Interviewer: The target is a tail fiber assembly protein from Enterobacteriaceae: MKIYYSPSNNAFYSDGISYPALPDDLIEISEARWQDALTKQAEGKVISPGPDGLPVLLDQVVDYTAENIATAQSEYDHATSVINALNEQIQDEDYDGTTEEAVKAELTAWSNYRKELRAYIKAGDGSQMLPSSQSSSGYQ

The starting nanobody is: QVQLQESGGGLVQPGGSLRLSCAASGTTLSKHFTGWYRQAPGKERELVASIDTSGYTEYAESVEGRFTISRDNVKNTLYLQMNSLKPEDTAMYYCRDLITQSWGQGTQVTVSS

Modelled complex:
């Protein structure tokens, strides 16, 4: 069985199959190269034409840009809820088992985080690292 | 799909007022950061006003005190009230959903003496 690759169609062809049309740039490849390409594609690589017209296997690039912007919006809403709860503790003078000083410090930290998230959303560049809620807490 | 449609632009004398509207479909404006941008000839688009999900607003320094952003959640419409207009406010004005990163087609505001 002879295997061919078309760089223009990014596709493999076999001499054992009847095709309605064939591209004019077919390059014969070994069965070993064909099988290696299929194996690597199954592992998550992407087949692409190389500079010599033969297939190469590239890493798939994952674009987190839109996901990061959506995450920043979700974190902004969460920070708003935390800030509101802390302000209610200050207004009520009921610090839920802590101190006024601790609540005001936490309010400052959450307010700064929300400010960073606002700037991130307004910049609109989801390729940048998301702001951290606190450098020491590092959660999420 | 998200569609944003601006309206309310026009020609106005210095010191005049205009109200821009942005009707949205395919998105819920109350759930996202949204804003108004403008682009003068030969300049980059700049953010002039934004409003968050809780109604918190921010303004560019050049328009603060003169422009007011607001949102009608029932009509799913974003507004920009522009008062005390100056020739330097002349630009194409765009509505944006900052989360979907969607733009409207723009509405022209021209302030001339």
């Amino acid at each position: 069985m002879k295997i061919y690759y078309s760089p223009s169609n990014n596709a493999f062809y076999s001499d054992g199959i009847s095709y309605p049309a064939l591209p004019d740039d077919l390059i014969e490849i070994s069965e070993a190269r064909w099988q290696d390409a299929l194996t690597k594609q199954a592992e998550g690589k992407v087949i692409s034409p190389g500079p010599d017209g033969l297939p190469v296997l590239l890493d798939q690039v994952v674009d987190y840009t839109a996901e990061n912007i959506a995450t920043a919006q979700s974190e902004y809403d969460h920070a708003t809820s935390v800030i509101n709860a802390l302000n209610e503790q200050i207004q009520d003078e009921d610090y839920d088992g802590t101190t006024e000083e601790a609540v005001k410090a936490e309010l400052t930290a959450w307010s700064n985080y929300r400010k960073e998230l606002r700037a991130y959303i307004k910049a609109g560049d989801g390729s940048q690292m998301l702001p951290s809620s606190q450098s020491s807490s590092g959660y999420q | 799909q998200v569609q944003l449609q601006e309206s309310g632009g026009g020609l106005v004398q210095p010191g005049g007022s205009l109200r821009l509207s942005c009707a949205a479909s395919g998105t819920t404006l109350s759930k996202h950061f949204t804003g108004w941008y403008r682009q003068a000839p030969g300049k980059e688009r700049e953010l002039v006003a934004s409003i968050d999900t809780s109604g918190y607003t921010e303004y560019a320094e050049s328009v603060e005190g003169r422009f007011t952003i607001s949102r009608d959640n029932v009509k799913n419409t974003l507004y920009l009230q522009m008062n005390s207009l100056k020739p330097e406010d002349t630009a194409m004005y765009y509505c944006r959903d900052l989360i979907t990163q969607s733009w409207g087609q723009g509405t022209q505001v021209t302030v001339s003496s």

Designer: Every structure and change in binding here comes from a computational model judging predicted interfaces, with nothing measured.

Interviewer: Numbering each chain sequentially, what about F to S at binder position 33 in CDR1, with I to Y at 99 in CDR3?

Designer: The pair is predicted to be deleterious. Binder F33 lies against target Y76, R118 and I121, and binder I99 against target I69, Q73 and I121. The mutant cannot be placed reliably, and neither swap can be blamed alone.

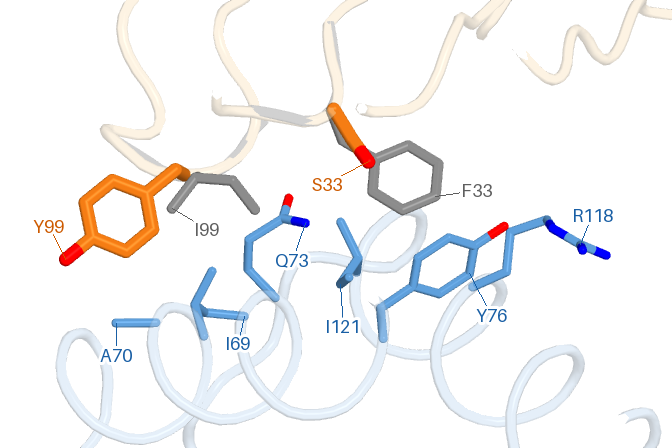
F to S at 33 and I to Y at 99 are overlaid on the earlier pose, old side chains gray and new orange, with target residues including Q73, Y76 and I121 blue. The close-ups each come from a single predicted structure, whose polar contacts are dashed; some don't hold up in repeat predictions, and the text doesn't count them.

Interviewer: And D to H at position 52 in CDR2, with I to V at 99?

Designer: This ranks lower than the incumbent, still the starting design. Histidine replaces a hydrogen-bond partner of target Y76, and valine shortens a packing side chain. Either could matter, but the new contacts are uncertain.

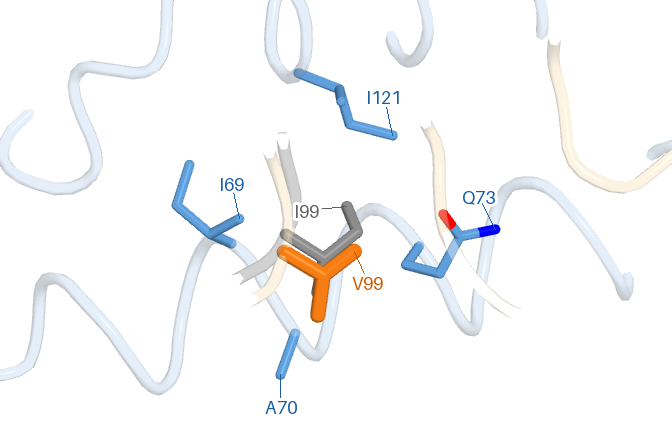
I to V at 99 is overlaid on the earlier pose near target I69, Q73 and I121.

Interviewer: What does L to M at position 98 in CDR3 do?

Designer: It is predicted to be neutral, so leucine stays. Both side chains rest against target I121 and K122, suggesting that similarly sized hydrophobic residues do the same job.

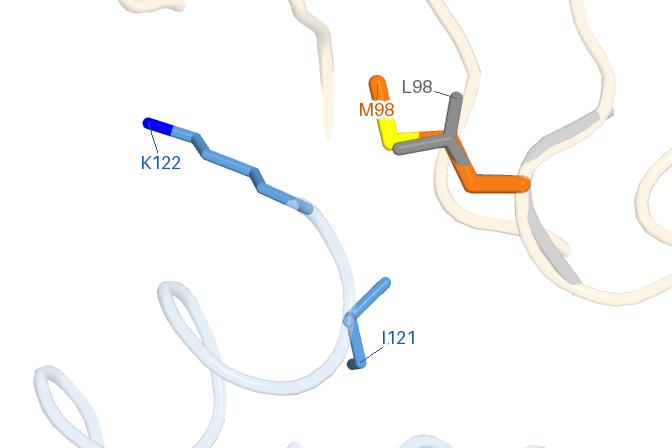
L to M at 98 appears beside target I121 and K122.

Interviewer: How about S to G at position 54 in CDR2, with I to L at 99?

Designer: Together they are expected to reduce affinity. Binder S54 only grazes target T80. Glycine may loosen the loop, and leucine may fit differently from isoleucine, but no dependable pose settles it.

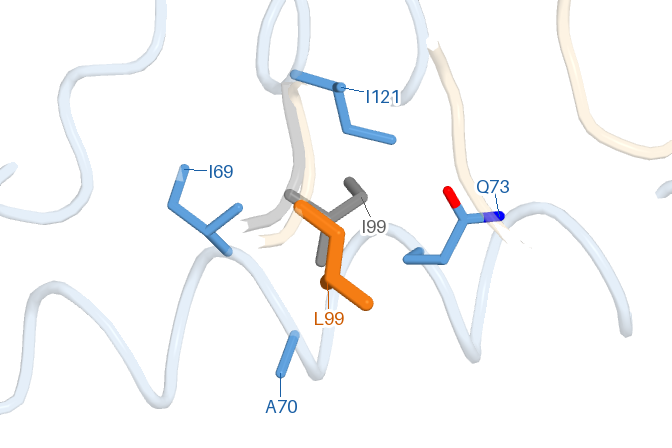
I to L at 99 is superimposed on the earlier pose by target I69, Q73 and I121.

Interviewer: And L to P at position 98?

Designer: The mutant ranks lower. Its placement is unclear, but proline restricts the backbone and probably lacks the reach of leucine or methionine toward target I121 and K122.

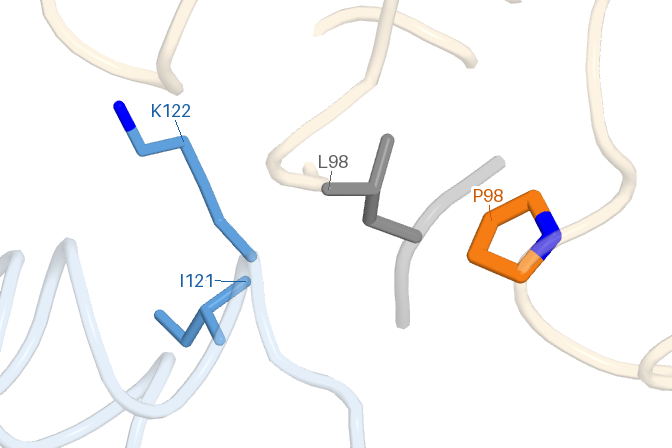
L to P at 98 is laid onto the earlier pose beside target I121 and K122.

Interviewer: What about F to Y at position 33, with Q to K at 101 in CDR3?

Designer: That combination is predicted to be deleterious. Tyrosine adds a hydroxyl at a packed site, while lysine replaces the glutamine that hydrogen-bonds to the backbone of target G124. Without a trustworthy structure, both remain possible causes.

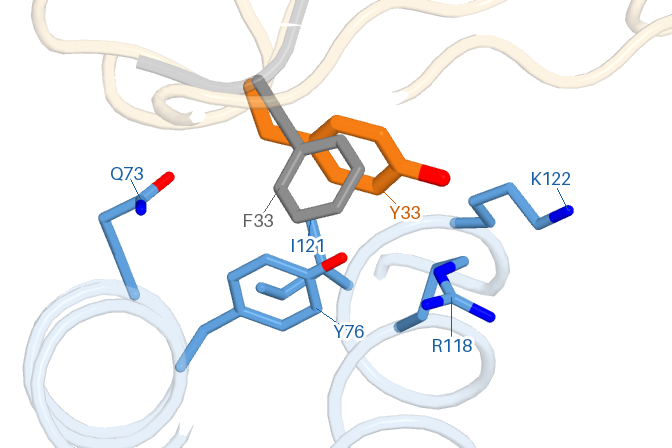
F to Y at 33 is overlaid on the earlier pose among target Y76, R118 and I121.

Interviewer: And T to K at position 53 in CDR2?

Designer: Affinity is expected to fall. Binder T53 hydrogen-bonds to target D77. Lysine might seem a natural partner for aspartate, but it may be too long for this spacing; its geometry is unresolved.

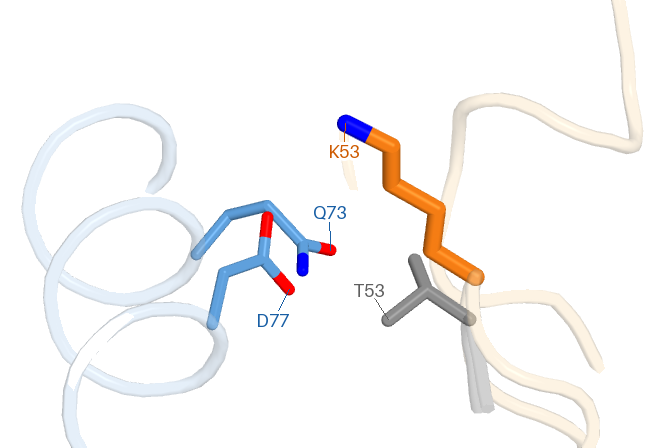
T to K at 53 is shown with target Q73 and D77.

Interviewer: What happens with F to L at position 33?

Designer: It ranks lower. The mutant has no reliable pose, but leucine keeps the hydrophobic character, so the ring's size or flatness probably matters against target Y76, R118 and I121.

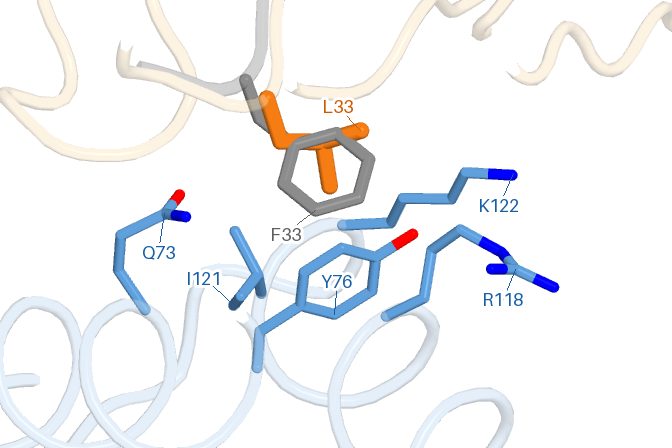
F to L at 33 appears among target Q73, Y76, R118 and I121.

Interviewer: And F to R at position 33, with Y to L at 56 in CDR2?

Designer: These are expected to reduce affinity. Both original rings lean on target R118, and the new arginine could repel it. That is conjecture, since the swaps come together and the arrangement is uncertain.

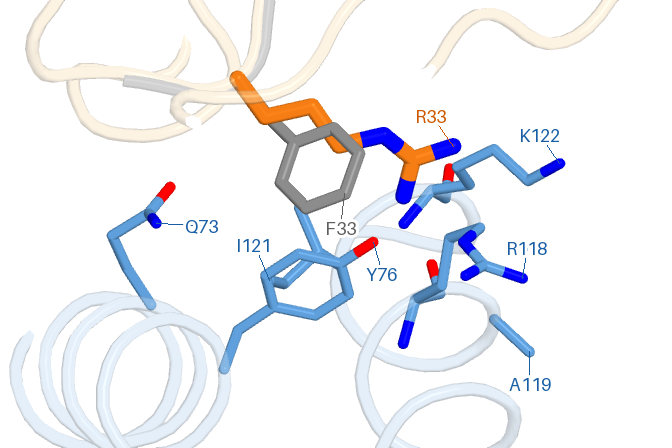
F to R at 33 is superimposed on the earlier pose near target Y76, R118 and I121.

Interviewer: What about S to M at position 50 in CDR2?

Designer: This swap is expected to enhance affinity, and the mutant becomes the incumbent. Serine scarcely reaches target K122, whereas methionine lies against both R118 and K122, although binder framework residue L47 loses its contact with that lysine. Arginine and lysine have long hydrocarbon stems, which plausibly suit a flexible nonpolar partner.

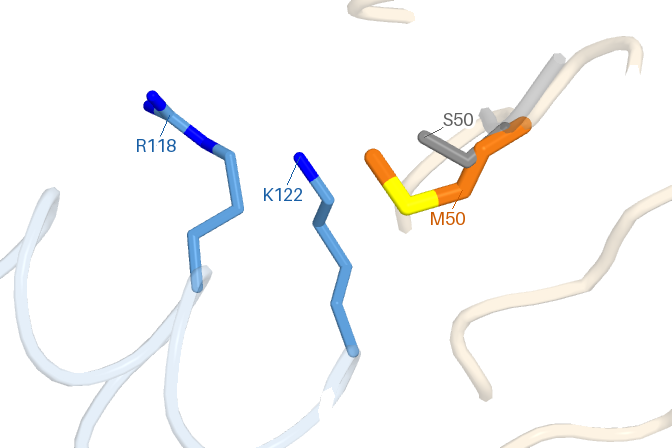
S to M at 50 is shown beside target R118 and K122.

Interviewer: On that background, what about I to L at position 99?

Designer: It is predicted to be strongly deleterious. Leucine has the same size but branches farther from the backbone, so shape seems important near target I69, Q73 and I121. The pose is too uncertain for contacts to explain so large a drop.

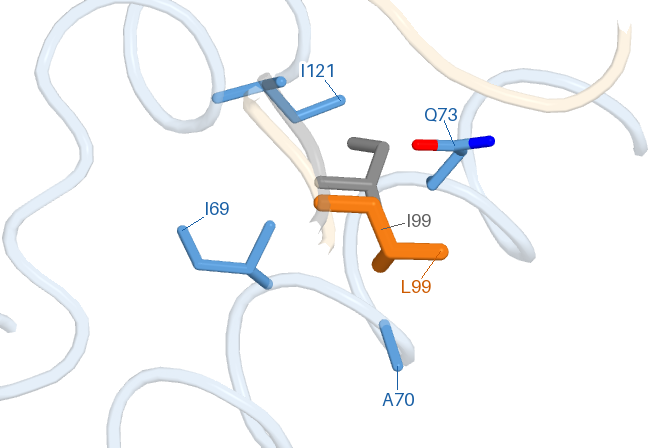
I to L at 99 appears with target I69, Q73 and I121.

Interviewer: And I to T at position 99?

Designer: That ranks higher and is carried forward. Threonine gives up target I69 and I121 but stays against Q73 and adds a hydrogen bond to it. It branches like isoleucine, with a hydroxyl that may better suit glutamine.

Shifts elsewhere could contribute too. Binder D52 gains a salt bridge to target R118, and binder T53 and S54 gain hydrogen bonds to target Q73 and Y76, respectively. Binder F33 loses its backbone hydrogen bond to target Q73, and binder L98 its contact with target I121.

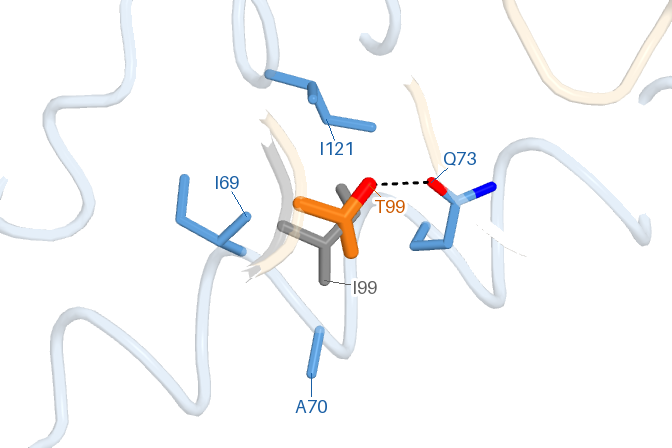
I to T at 99 is drawn near target I69, Q73 and I121.

Interviewer: What does Y to F at position 56 do?

Designer: Predicted affinity is essentially unchanged, and tyrosine stays. Either ring rests on target R118, so the hydroxyl appears dispensable.

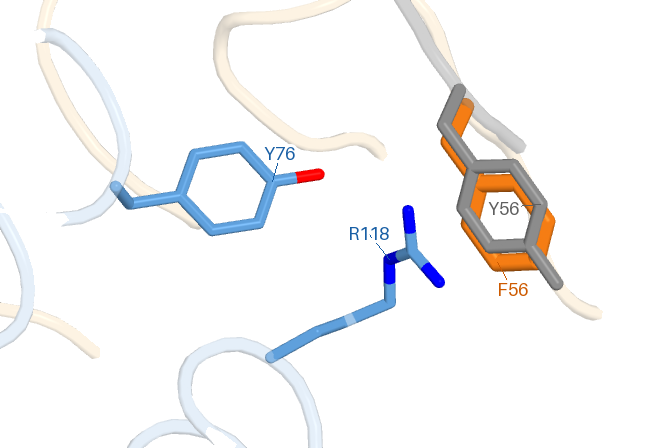
Y to F at 56 is shown with target Y76 and R118.

Interviewer: How about S to Y at position 54, with L to M at 98?

Designer: The pair is predicted to be beneficial, and both join the incumbent. Binder Y54 loses serine's hydrogen bond to target Y76 but spreads across Y76, D77 and T80, hydrogen-bonding to D77. Binder M98 touches target K122 as leucine does. Meanwhile, binder D52 loses its salt bridge to target R118, binder T53 its hydrogen bond to target D77, and binder E58 its packing against target K122. Broader coverage of the helix may help, but neither swap is isolated on this background.

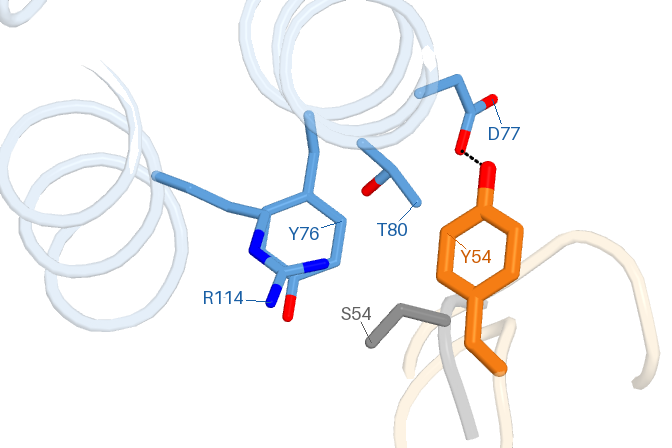
S to Y at 54 appears beside target Y76, D77 and T80.

Interviewer: With those in place, what about F to L at position 33?

Designer: The mutant ranks far lower. Leucine still meets target Y76, R118 and I121, and trades packing on Q73 for a backbone hydrogen bond. Binder T53 switches its hydrogen bond from target Q73 to D77, binder Y54 leaves target D77 to bond with R114, and binder K31 gains a backbone hydrogen bond to target Q73. These exchanges do not readily explain the size of the loss, though the ring may fill the site better.

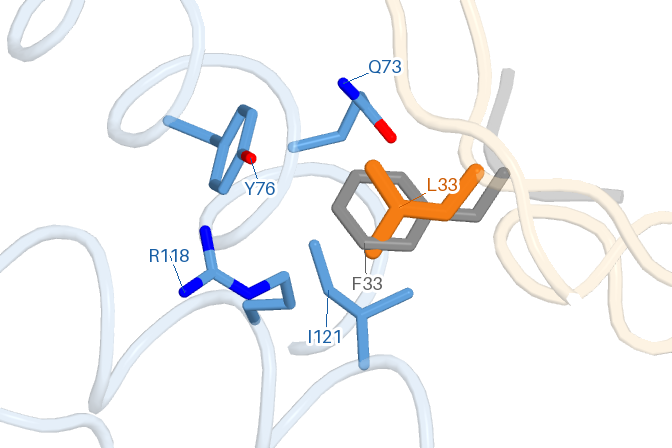
F to L at 33 is drawn among target Q73, Y76, R118 and I121.

Interviewer: And Y to I at position 54?

Designer: It is predicted to be neutral, so tyrosine remains. Isoleucine only brushes target Y76, T80, R114 and R118. Binder D52 regains its salt bridge to target R118, while binder T53 loses its hydrogen bond to target Q73. Either the bridge compensates, or tyrosine's contacts matter less than they appear to.

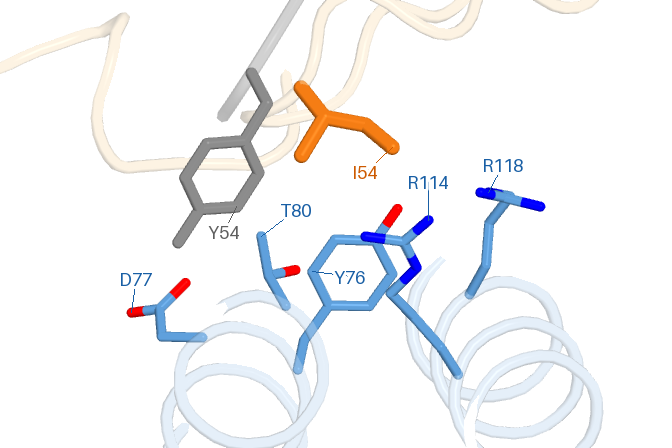
Y to I at 54 is shown near target Y76, D77, T80, R114 and R118.

Interviewer: Which design is best overall?

Designer: The one combining S to M at 50, S to Y at 54, L to M at 98 and I to T at 99. It ranks far higher than the start, with moderate confidence in its predicted interface.

Its sequence is: QVQLQESGGGLVQPGGSLRLSCAASGTTLSKHFTGWYRQAPGKERELVAMIDTYGYTEYAESVEGRFTISRDNVKNTLYLQMNSLKPEDTAMYYCRDMTTQSWGQGTQVTVSS

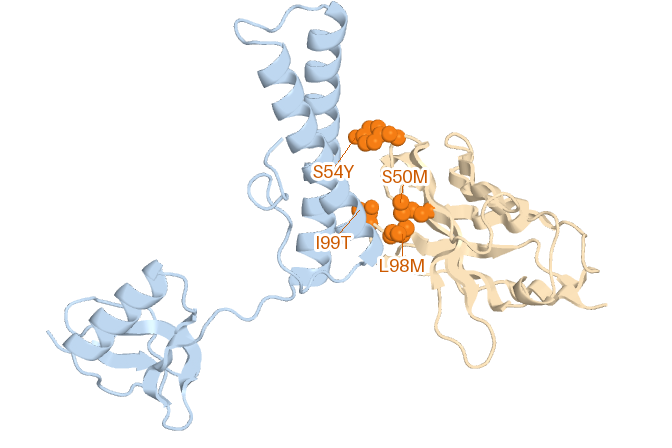
The final complex shows the target in pale blue and the binder in pale orange, with side chains that differ from the start as orange spheres.

Interviewer: What does this target want from a binder?

Designer: The predictions favor nonpolar side chains against its helices, supported by polar contacts. On the binder, that means phenylalanine at 33 against target Q73, Y76, R118 and I121, methionine at 50 along target R118 and K122, and a small, branched hydrogen-bonding residue, threonine, at 99 facing target Q73. There is more latitude elsewhere: tyrosine or isoleucine at 54, tyrosine or phenylalanine at 56, and probably leucine or methionine at 98.

The favored design also has hydrogen bonds from binder D52, T53 and Q101 to target Y76, Q73 and the G124 backbone, respectively, and salt bridges from binder E58 to target R118 and K122.

In the binder, the predictions disfavor leucine at 33 or 99 most strongly, along with proline at 98 and lysine at 53. Serine, tyrosine and arginine at 33 also warrant caution, although that evidence comes only from paired swaps.